The target was a molybdopterin-dependent oxidoreductase from Rubinisphaera.

Target sequence: MALTITTSDGQSALFDHAALCAFPADCQIEDVSRLFPRRKGRGLRLACLIDSLLSADETIEEVTLKSSSDDFEKRIAYELIADQAVLVYELHGQPLPESAGGPFRLLVPGTTVCGSAELDHCVNVKFLDRIELRLASQTS

Starting minibinder sequence: NKKEEEEKLKSEVIFKAKKFFKFYLILKEKYKNNKEALERIKETIKFLLQRLFKKYSKKLSPSFAEQVLKVFEKIIKIINQ

The predicted pose of the binder on its target:
């Protein structure tokens, strides 16, 4: 099971559980319950994951978060989630189970009811399998 | 002083590269009995090292960038063993 991330300039990358484990410790949140009291598991700061795909002069204008199994997508300005979004990918040393919204689940704190705002609960995507990044140099 | 600043940047990137290598050694032991996971970890660490080098090489003179590249190549050679 892998998370696919694509950029608007045609780049594509796949991140499975093993790849996410390889990110440095300062990008990892060993227990997300300290940020999300009703959630459990190990997470990776989304900013670290996305930064690994960018050159020094690239920035992200917009992200589209997708779940193929739910036929769901949410489009949002990256700056609204960049500092706070956490990708949960592991529970009890194993890939995040489906019962917890796995294999990948995005969490963002402090969101309102889904459908009520640009930054709302819809960004907490369960069964996340694809992220599409629009580079800022391509906005008009 | 540009030379002093470049020397600090060189030391910084080499320190970070060695941290990636230390993480690789920990993961190599943890996944020693899972060949597929270990190969994926090697690919990912090499990817992160290449990204790190590219970001710093833009800030370094060609001479300093070459010195850093030699360190990165040694680390990657060991990972590929």
């Amino acid at each position: 099971m892998a998370l696919t991330i694509t950029t608007s300039d045609g780049q594509s990358a796949l991140f499975d559980h093993a790849a996410l484990c390889a990110f440095p410790a300062d990008c990892q949140i060993e227990d997300v319950s300290r940020l999300f009291p009703r959630r459990k598991g190990r997470g990776l700061r989304l900013a670290c994951l996305i930064d690994s795909l960018l050159s020094a002069d690239e920035t992200i204008e917009e992200v589209t978060l997708k779940s193929s199994s739910d036929d769901f997508e949410k489009r949002i300005a990256y700056e609204l989630i960049a500092d706070q979004a956490v990708l949960v990918y592991e529970l009890h040393g194993q890939p995040l189970p489906e019962s917890a919204g796995g294999p990948f689940r995005l969490l963002v704190p402090g969101t309102t009811v889904c459908g009520s705002a640009e930054l709302d609960h819809c960004v907490n995507v369960k069964f996340l399998d694809r992220i599409e990044l629009r580079l800022a140099s391509q906005t008009s | 002083n540009k030379k002093e600043e470049e020397e600090k940047l060189k030391s910084e990137v080499i320190f970070k590269a060695k941290k990636f290598f230390k993480f690789y050694l920990i993961l190599k032991e943890k996944y020693k009995n899972n060949k597929e996971a270990l190969e994926r970890i090697k690919e990912t660490i090499k990817f992160l090292l290449q990204r790190l080098f590219k970001k710093y090489s833009k800030k370094l003179s060609p001479s300093f960038a070459e010195q850093v590249l030699k360190v990165f190549e040694k680390i990657i050679k060991i990972i590929n063993q």

All structures and binding effects described here were computed, and none were measured.

The first design, L27W/Y31F/R40G/R51K, decreased predicted affinity relative to the start. It changed the binder's helix 1 at positions 27 and 31 and helix 2 at positions 40 and 51. Neither sequence could be placed reliably on the target, so contacts could not explain the result. Glycine may have destabilized helix 2, but its effect was not isolated. The starting sequence remained the running best.

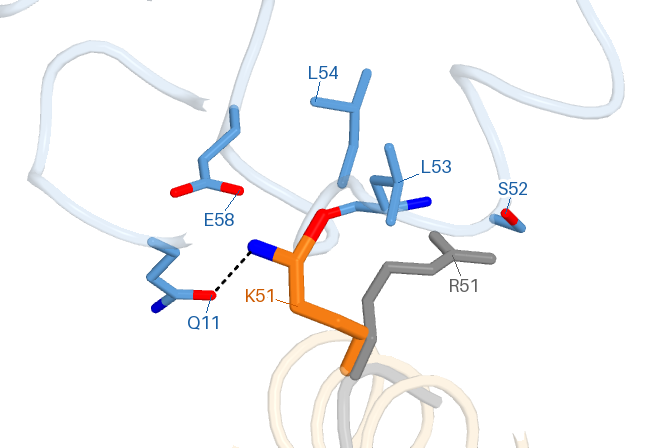
R51K is shown with target Q11, S52, L53, L54 and E58, with the old side chain gray, the new one orange and the target residues blue. These views use one predicted model apiece and draw its polar contacts as dashes; some don't hold up in repeat predictions, and the text doesn't count them.

With F23H/K30R, both in helix 1, predicted affinity increased greatly. The binder now took up a well-defined position. Its H23 hydrogen-bonded to the backbone of target C21 and F23 and rested against target A22 and P24. Histidine keeps a flat ring but adds polar nitrogens that phenylalanine lacks, which plausibly suited this exposed backbone. Binder R30 lay near the like-charged target R42, so H23 seemed the likelier contributor, although neither mutation was tested alone. This design became the running best.

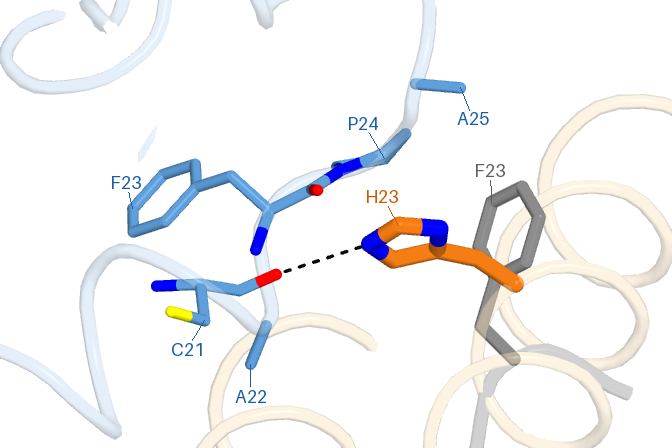
F23H is shown with target C21, A22, F23, P24 and A25.

F47R, in helix 2, was computed to be strongly unfavorable. Binder F47 had leaned on target L53, and with arginine in its place the binder no longer had a dependable binding mode. A flexible, charged side chain was probably a poor substitute for a ring beside that leucine. The mutation was dropped.

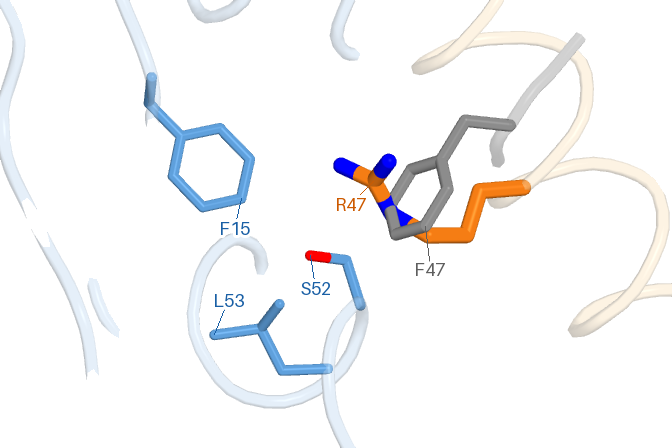
F47R is shown with target F15, S52 and L53.

R30I left predicted affinity about the same. It removed the binder's positive charge from beside target R42, but the isoleucine found no lasting contact of its own. Any repulsion between the arginines therefore appeared to cost little, or its relief was offset elsewhere. The running best kept R30.

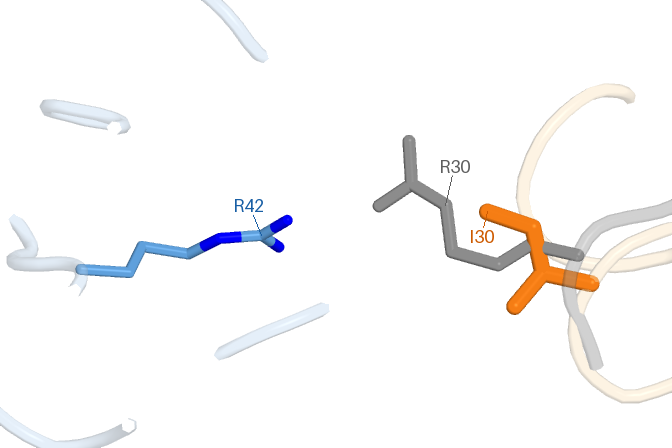
R30I is shown with target R42.

A37L, in helix 2, was computed to be roughly neutral. Alanine had only grazed target A18, whereas leucine packed against target H17 and A18. Elsewhere, binder K19 reached target P24, binder R30 formed a salt bridge with target E30, and binder Y31 hydrogen-bonded to target E90. However, binder H23 left target A22, and binder R40 lost its hydrogen bond to the target L14 backbone and its packing against D16. The gains and losses may have cancelled, and A37 stayed.

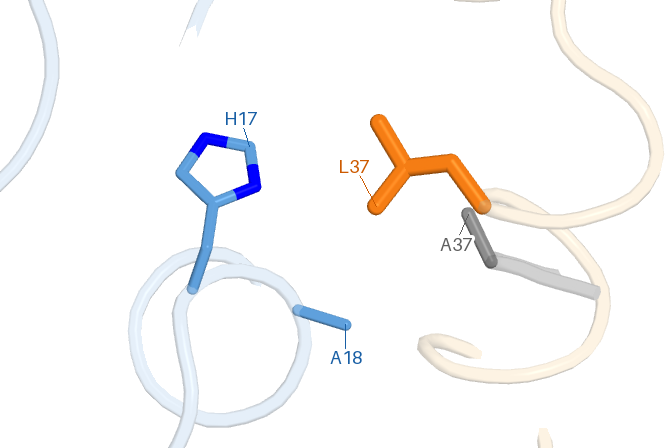
A37L is shown with target H17 and A18.

Predicted affinity increased with I45M, also in helix 2. Both side chains lay against target A22, while binder H23 lost contact with that alanine and binder F47 with target L53, so the contacts did not explain the gain. Methionine is more flexible than the beta-branched isoleucine and generally suits a helix better, which may have eased the fit over the small alanine. M45 joined the running best.

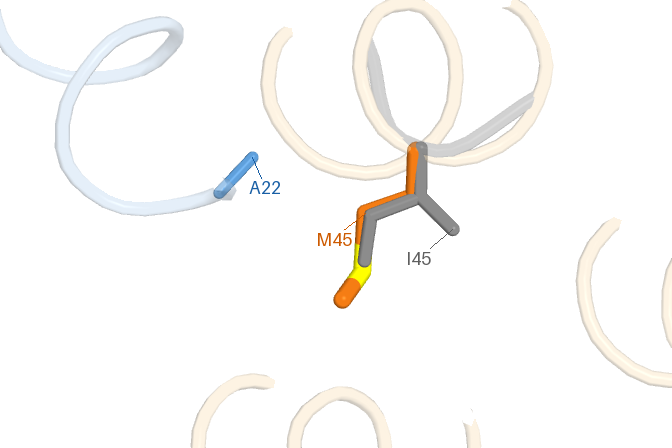
I45M is shown with target A22.

The design L27I/A37M/R40L/I41M brought a large decrease in predicted affinity. In the running best, binder R40 had formed a salt bridge with target D16, hydrogen-bonded to the target L14 backbone and stretched across target D16, A18 and A19. Binder I41 had sat against target A18, while binder L27 and A37 made only glancing contact. The variant could not be docked with confidence. Leucine cannot supply arginine's polar interactions, which offered one explanation, but the other mutations may have shared the blame. None were kept.

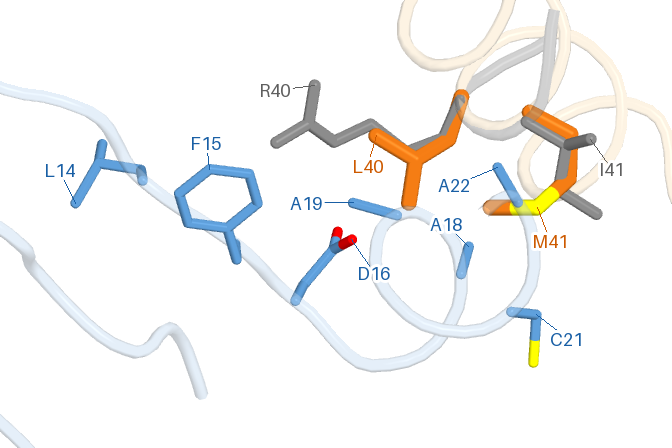
R40L and I41M are shown with target L14, F15, D16, A18, A19, C21 and A22.

F20W/T44I was computed to be unfavorable. Each new side chain kept its predecessor's partners: target P24 for binder W20 in helix 1, and target A19 and A22 for binder I44 in helix 2. Binder L27 even gained contact with target C21, and binder R30 with target E90 and G93. The contacts thus gave no clear cause, though the larger side chains may have fitted less comfortably. F20 and T44 were retained.

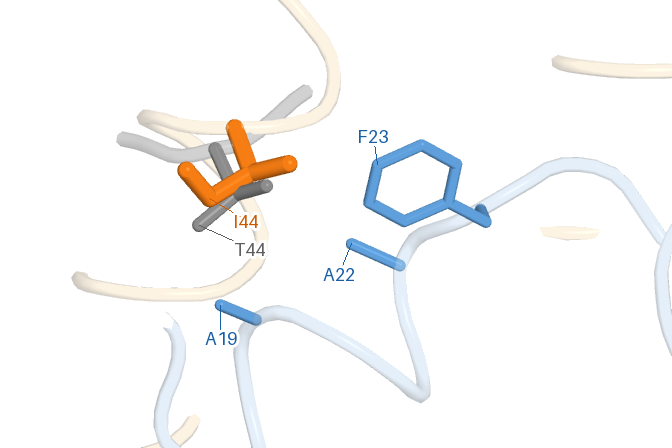
T44I is shown with target A19, A22 and F23.

R40P decreased predicted affinity sharply. The binder gave up the arginine's interactions around target D16 and no longer settled into a reliable position. Proline also lacks the backbone amide hydrogen needed within a helix, so it probably distorted helix 2 where that helix met the target. The running best was unchanged.

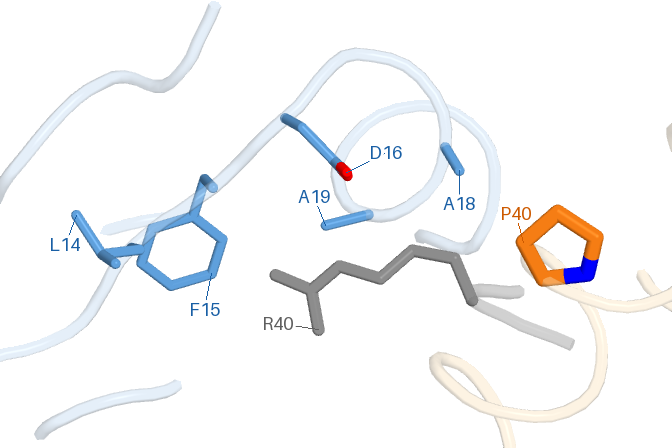
R40P is shown with target L14, F15, D16, A18 and A19.

For R40E/I41V, the computed effect was unfavorable. Binder E40 still lay across target D16, A18 and A19, but the salt bridge gave way to neighboring negative charges, and the hydrogen bond to target L14 disappeared. Binder V41 touched target A18 as isoleucine had. Binder H23 lost target P24, while binder L27 gained target C21 and binder R30 gained target E90 and G93. Repulsion from D16 was a plausible cause, though the smaller valine may also have mattered. Both mutations were discarded.

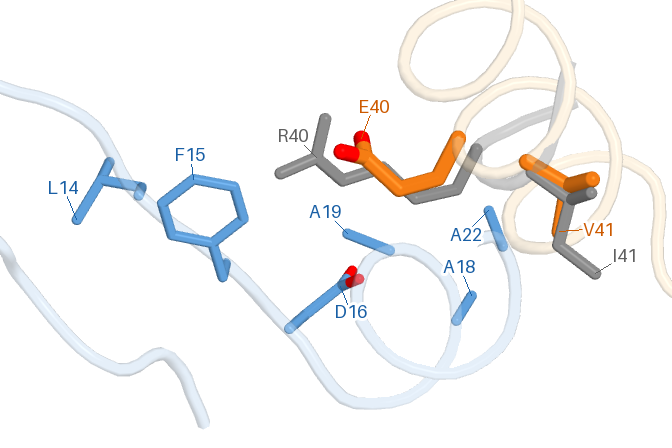
R40E and I41V are shown with target L14, F15, D16, A18, A19 and A22.

The design K2R/Y31F/K35P/R51N increased predicted affinity. Binder Y31 had only brushed target H17, C21 and E90, whereas F31, lacking the hydroxyl, settled against C21. Nearby, binder L27 also met target C21, and binder R30 formed a salt bridge with target E90 and a hydrogen bond to the target G93 backbone. In helix 2, N51 kept the arginine's hydrogen bond to the target S52 backbone but not the one to L54. Binder positions 2 and 35 had no persistent target contact before or after.

Closer seating of helix 1 may have driven the gain, but no single mutation could be credited, and the same L27 and R30 contacts had also appeared in designs that fared worse. All four mutations entered the running best.

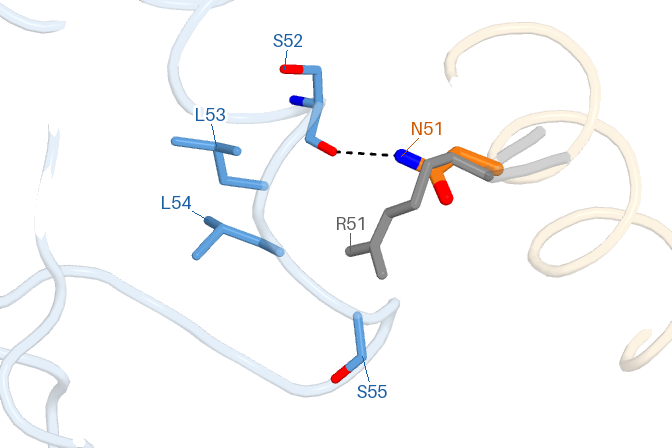
R51N is shown with target S52, L53, L54 and S55.

Predicted affinity was essentially unchanged by R40K/F47H. Binder K40 still covered target D16, A18 and A19, though without the salt bridge or the hydrogen bond to target L14. Binder F47 had by now been resting on target S52, and H47 hydrogen-bonded to that residue's backbone instead, while binder N51 lost its own bond there. Unlike the earlier arginine at position 47, histidine preserved a ring, which may be why it was tolerated. Neither mutation was carried forward.

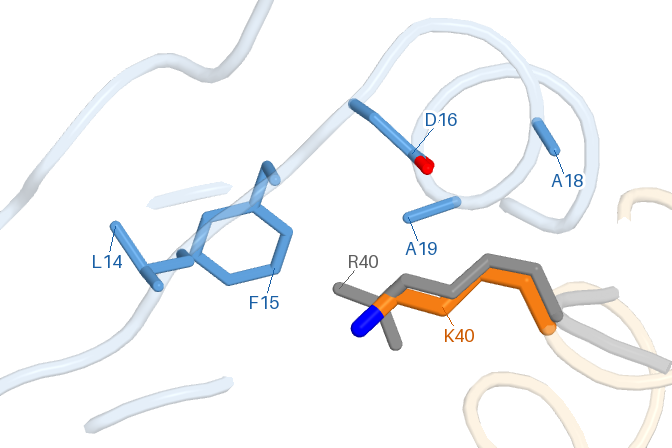
R40K is shown with target L14, F15, D16, A18 and A19.

With R40A/L48M, predicted affinity decreased. Binder A40 made none of the arginine's polar interactions and scarcely reached target D16, A18 and A19. Farther along helix 2, M48 kept the leucine's contact with target F23 and added P24. Binder L27 gained target A22 and binder F31 gained target H17, but binder H23 left target P24 and binder K55 lost its hydrogen bond to target L54. Thinner packing at position 40 was a reasonable explanation, although L48M could not be excluded. The design was set aside.

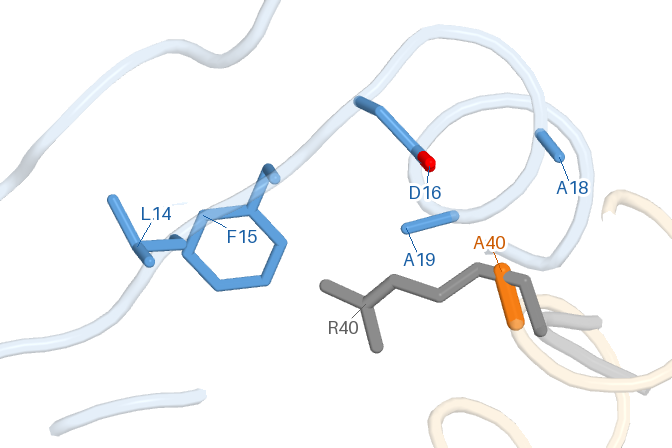
R40A is shown with target L14, F15, D16, A18 and A19.

R40T alone was computed to be about neutral. Threonine kept the packing against target A18 and A19 while giving up the interactions with target D16 and L14, and binder F31 picked up target H17. This suggested that the arginine's conspicuous salt bridge was dispensable, and that covering the alanines without an opposing charge or a disturbed helix mattered more. The running best retained R40.

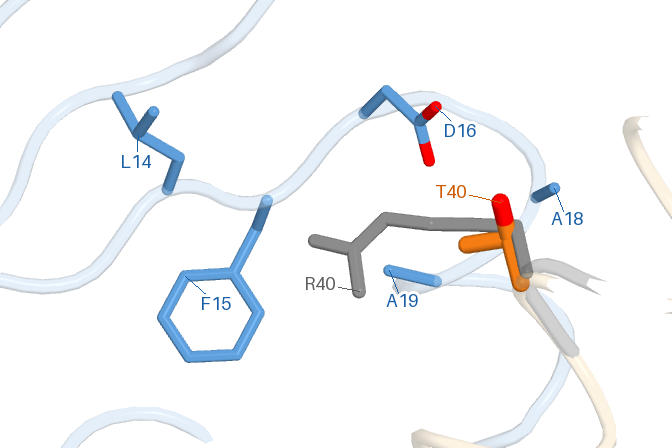
R40T is shown with target L14, F15, D16, A18 and A19.

Y24F/R40T/L69K/N80R made no appreciable difference to predicted affinity. Binder T40 again lay against target A18 and A19, and binder H23 shifted its packing from target P24 to A22. Binder position 24 in helix 1 and positions 69 and 80 in helix 3 had no stable target contact with either side chain, consistent with the small overall effect. These mutations were not adopted.

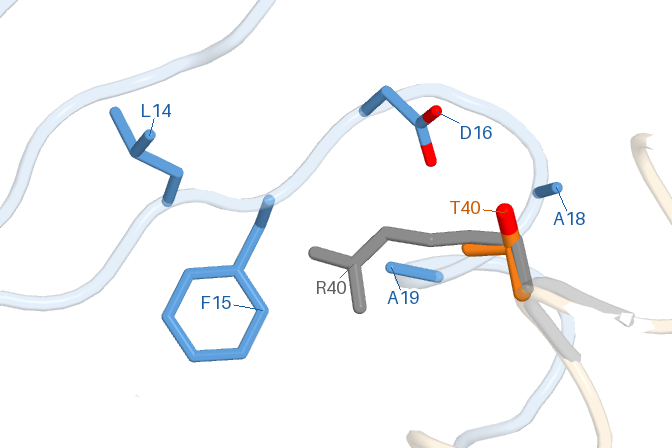
R40T is shown in this design with target L14, F15, D16, A18 and A19.

F31Y/K55R was computed to be highly unfavorable. Binder K55, in helix 2, had formed a salt bridge with target D51 and hydrogen bonds to the backbone of target D51 and L54. Arginine held none of these despite carrying the same charge, perhaps because its longer, broader side chain did not fit. Binder Y31 only skimmed target H17 and C21, binder L27 lost target C21, and binder R30 lost target E90 and G93. Both helices shed contacts, so the decrease could not be assigned to either mutation, and both were rejected.

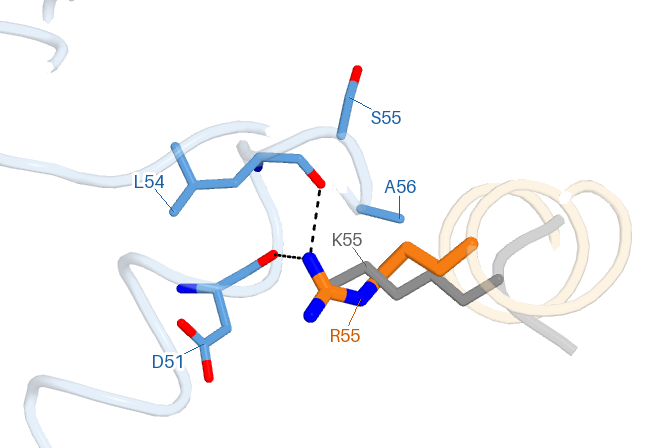
K55R is shown with target D51, L54, S55 and A56.

The best design overall carried K2R/F23H/K30R/Y31F/K35P/I45M/R51N. Its predicted affinity was far higher than that of the start, and its interface was modelled with confidence.

Final sequence: NRKEEEEKLKSEVIFKAKKFFKHYLILKERFKNNPEALERIKETMKFLLQNLFKKYSKKLSPSFAEQVLKVFEKIIKIINQ

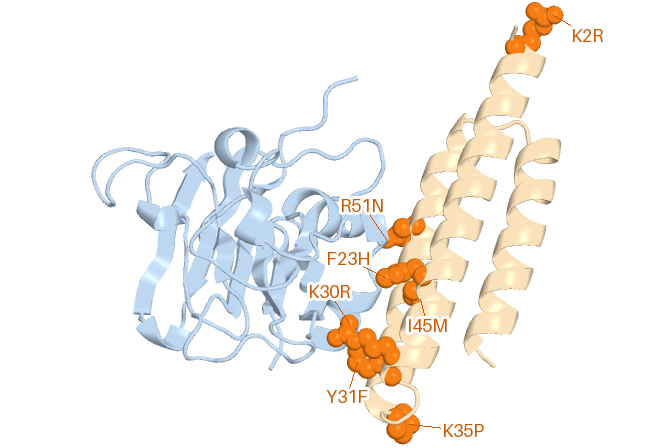
The final complex is shown with the target pale blue, the binder pale orange and the side chains that differ from the start as orange spheres.

Against this target, the predictions favored a binder that covered the small side chains of target A18, A19, C21 and A22 and hydrogen-bonded to the exposed backbone around them. On binder helix 1, that meant a polar ring, H23, at the backbone of target C21 and F23, with hydrophobic F20 on target P24 and L27 and F31 on target C21. Binder R30 reached target E90 and G93, although isoleucine had served as well before those contacts formed.

On helix 2, the predictions favored flexible M45 over target A22, supported by binder I41 and T44 on the target's alanines and binder L48 on target F23. Binder position 40 accepted arginine, lysine or threonine across target A18 and A19, and position 47 accepted a phenylalanine or histidine ring. Binder N51 and K55 supplied hydrogen-bond donors for the target backbone at D51, S52 and L54, with the lysine also pairing with the charge of D51.

The clearest things to avoid, by these predictions, were proline at binder position 40 and arginine at 47. Evidence from combined mutations also argued, less firmly, against glycine, alanine, leucine or glutamate at 40, bulkier residues at 20 and 44, and tyrosine at 31 together with arginine at 55.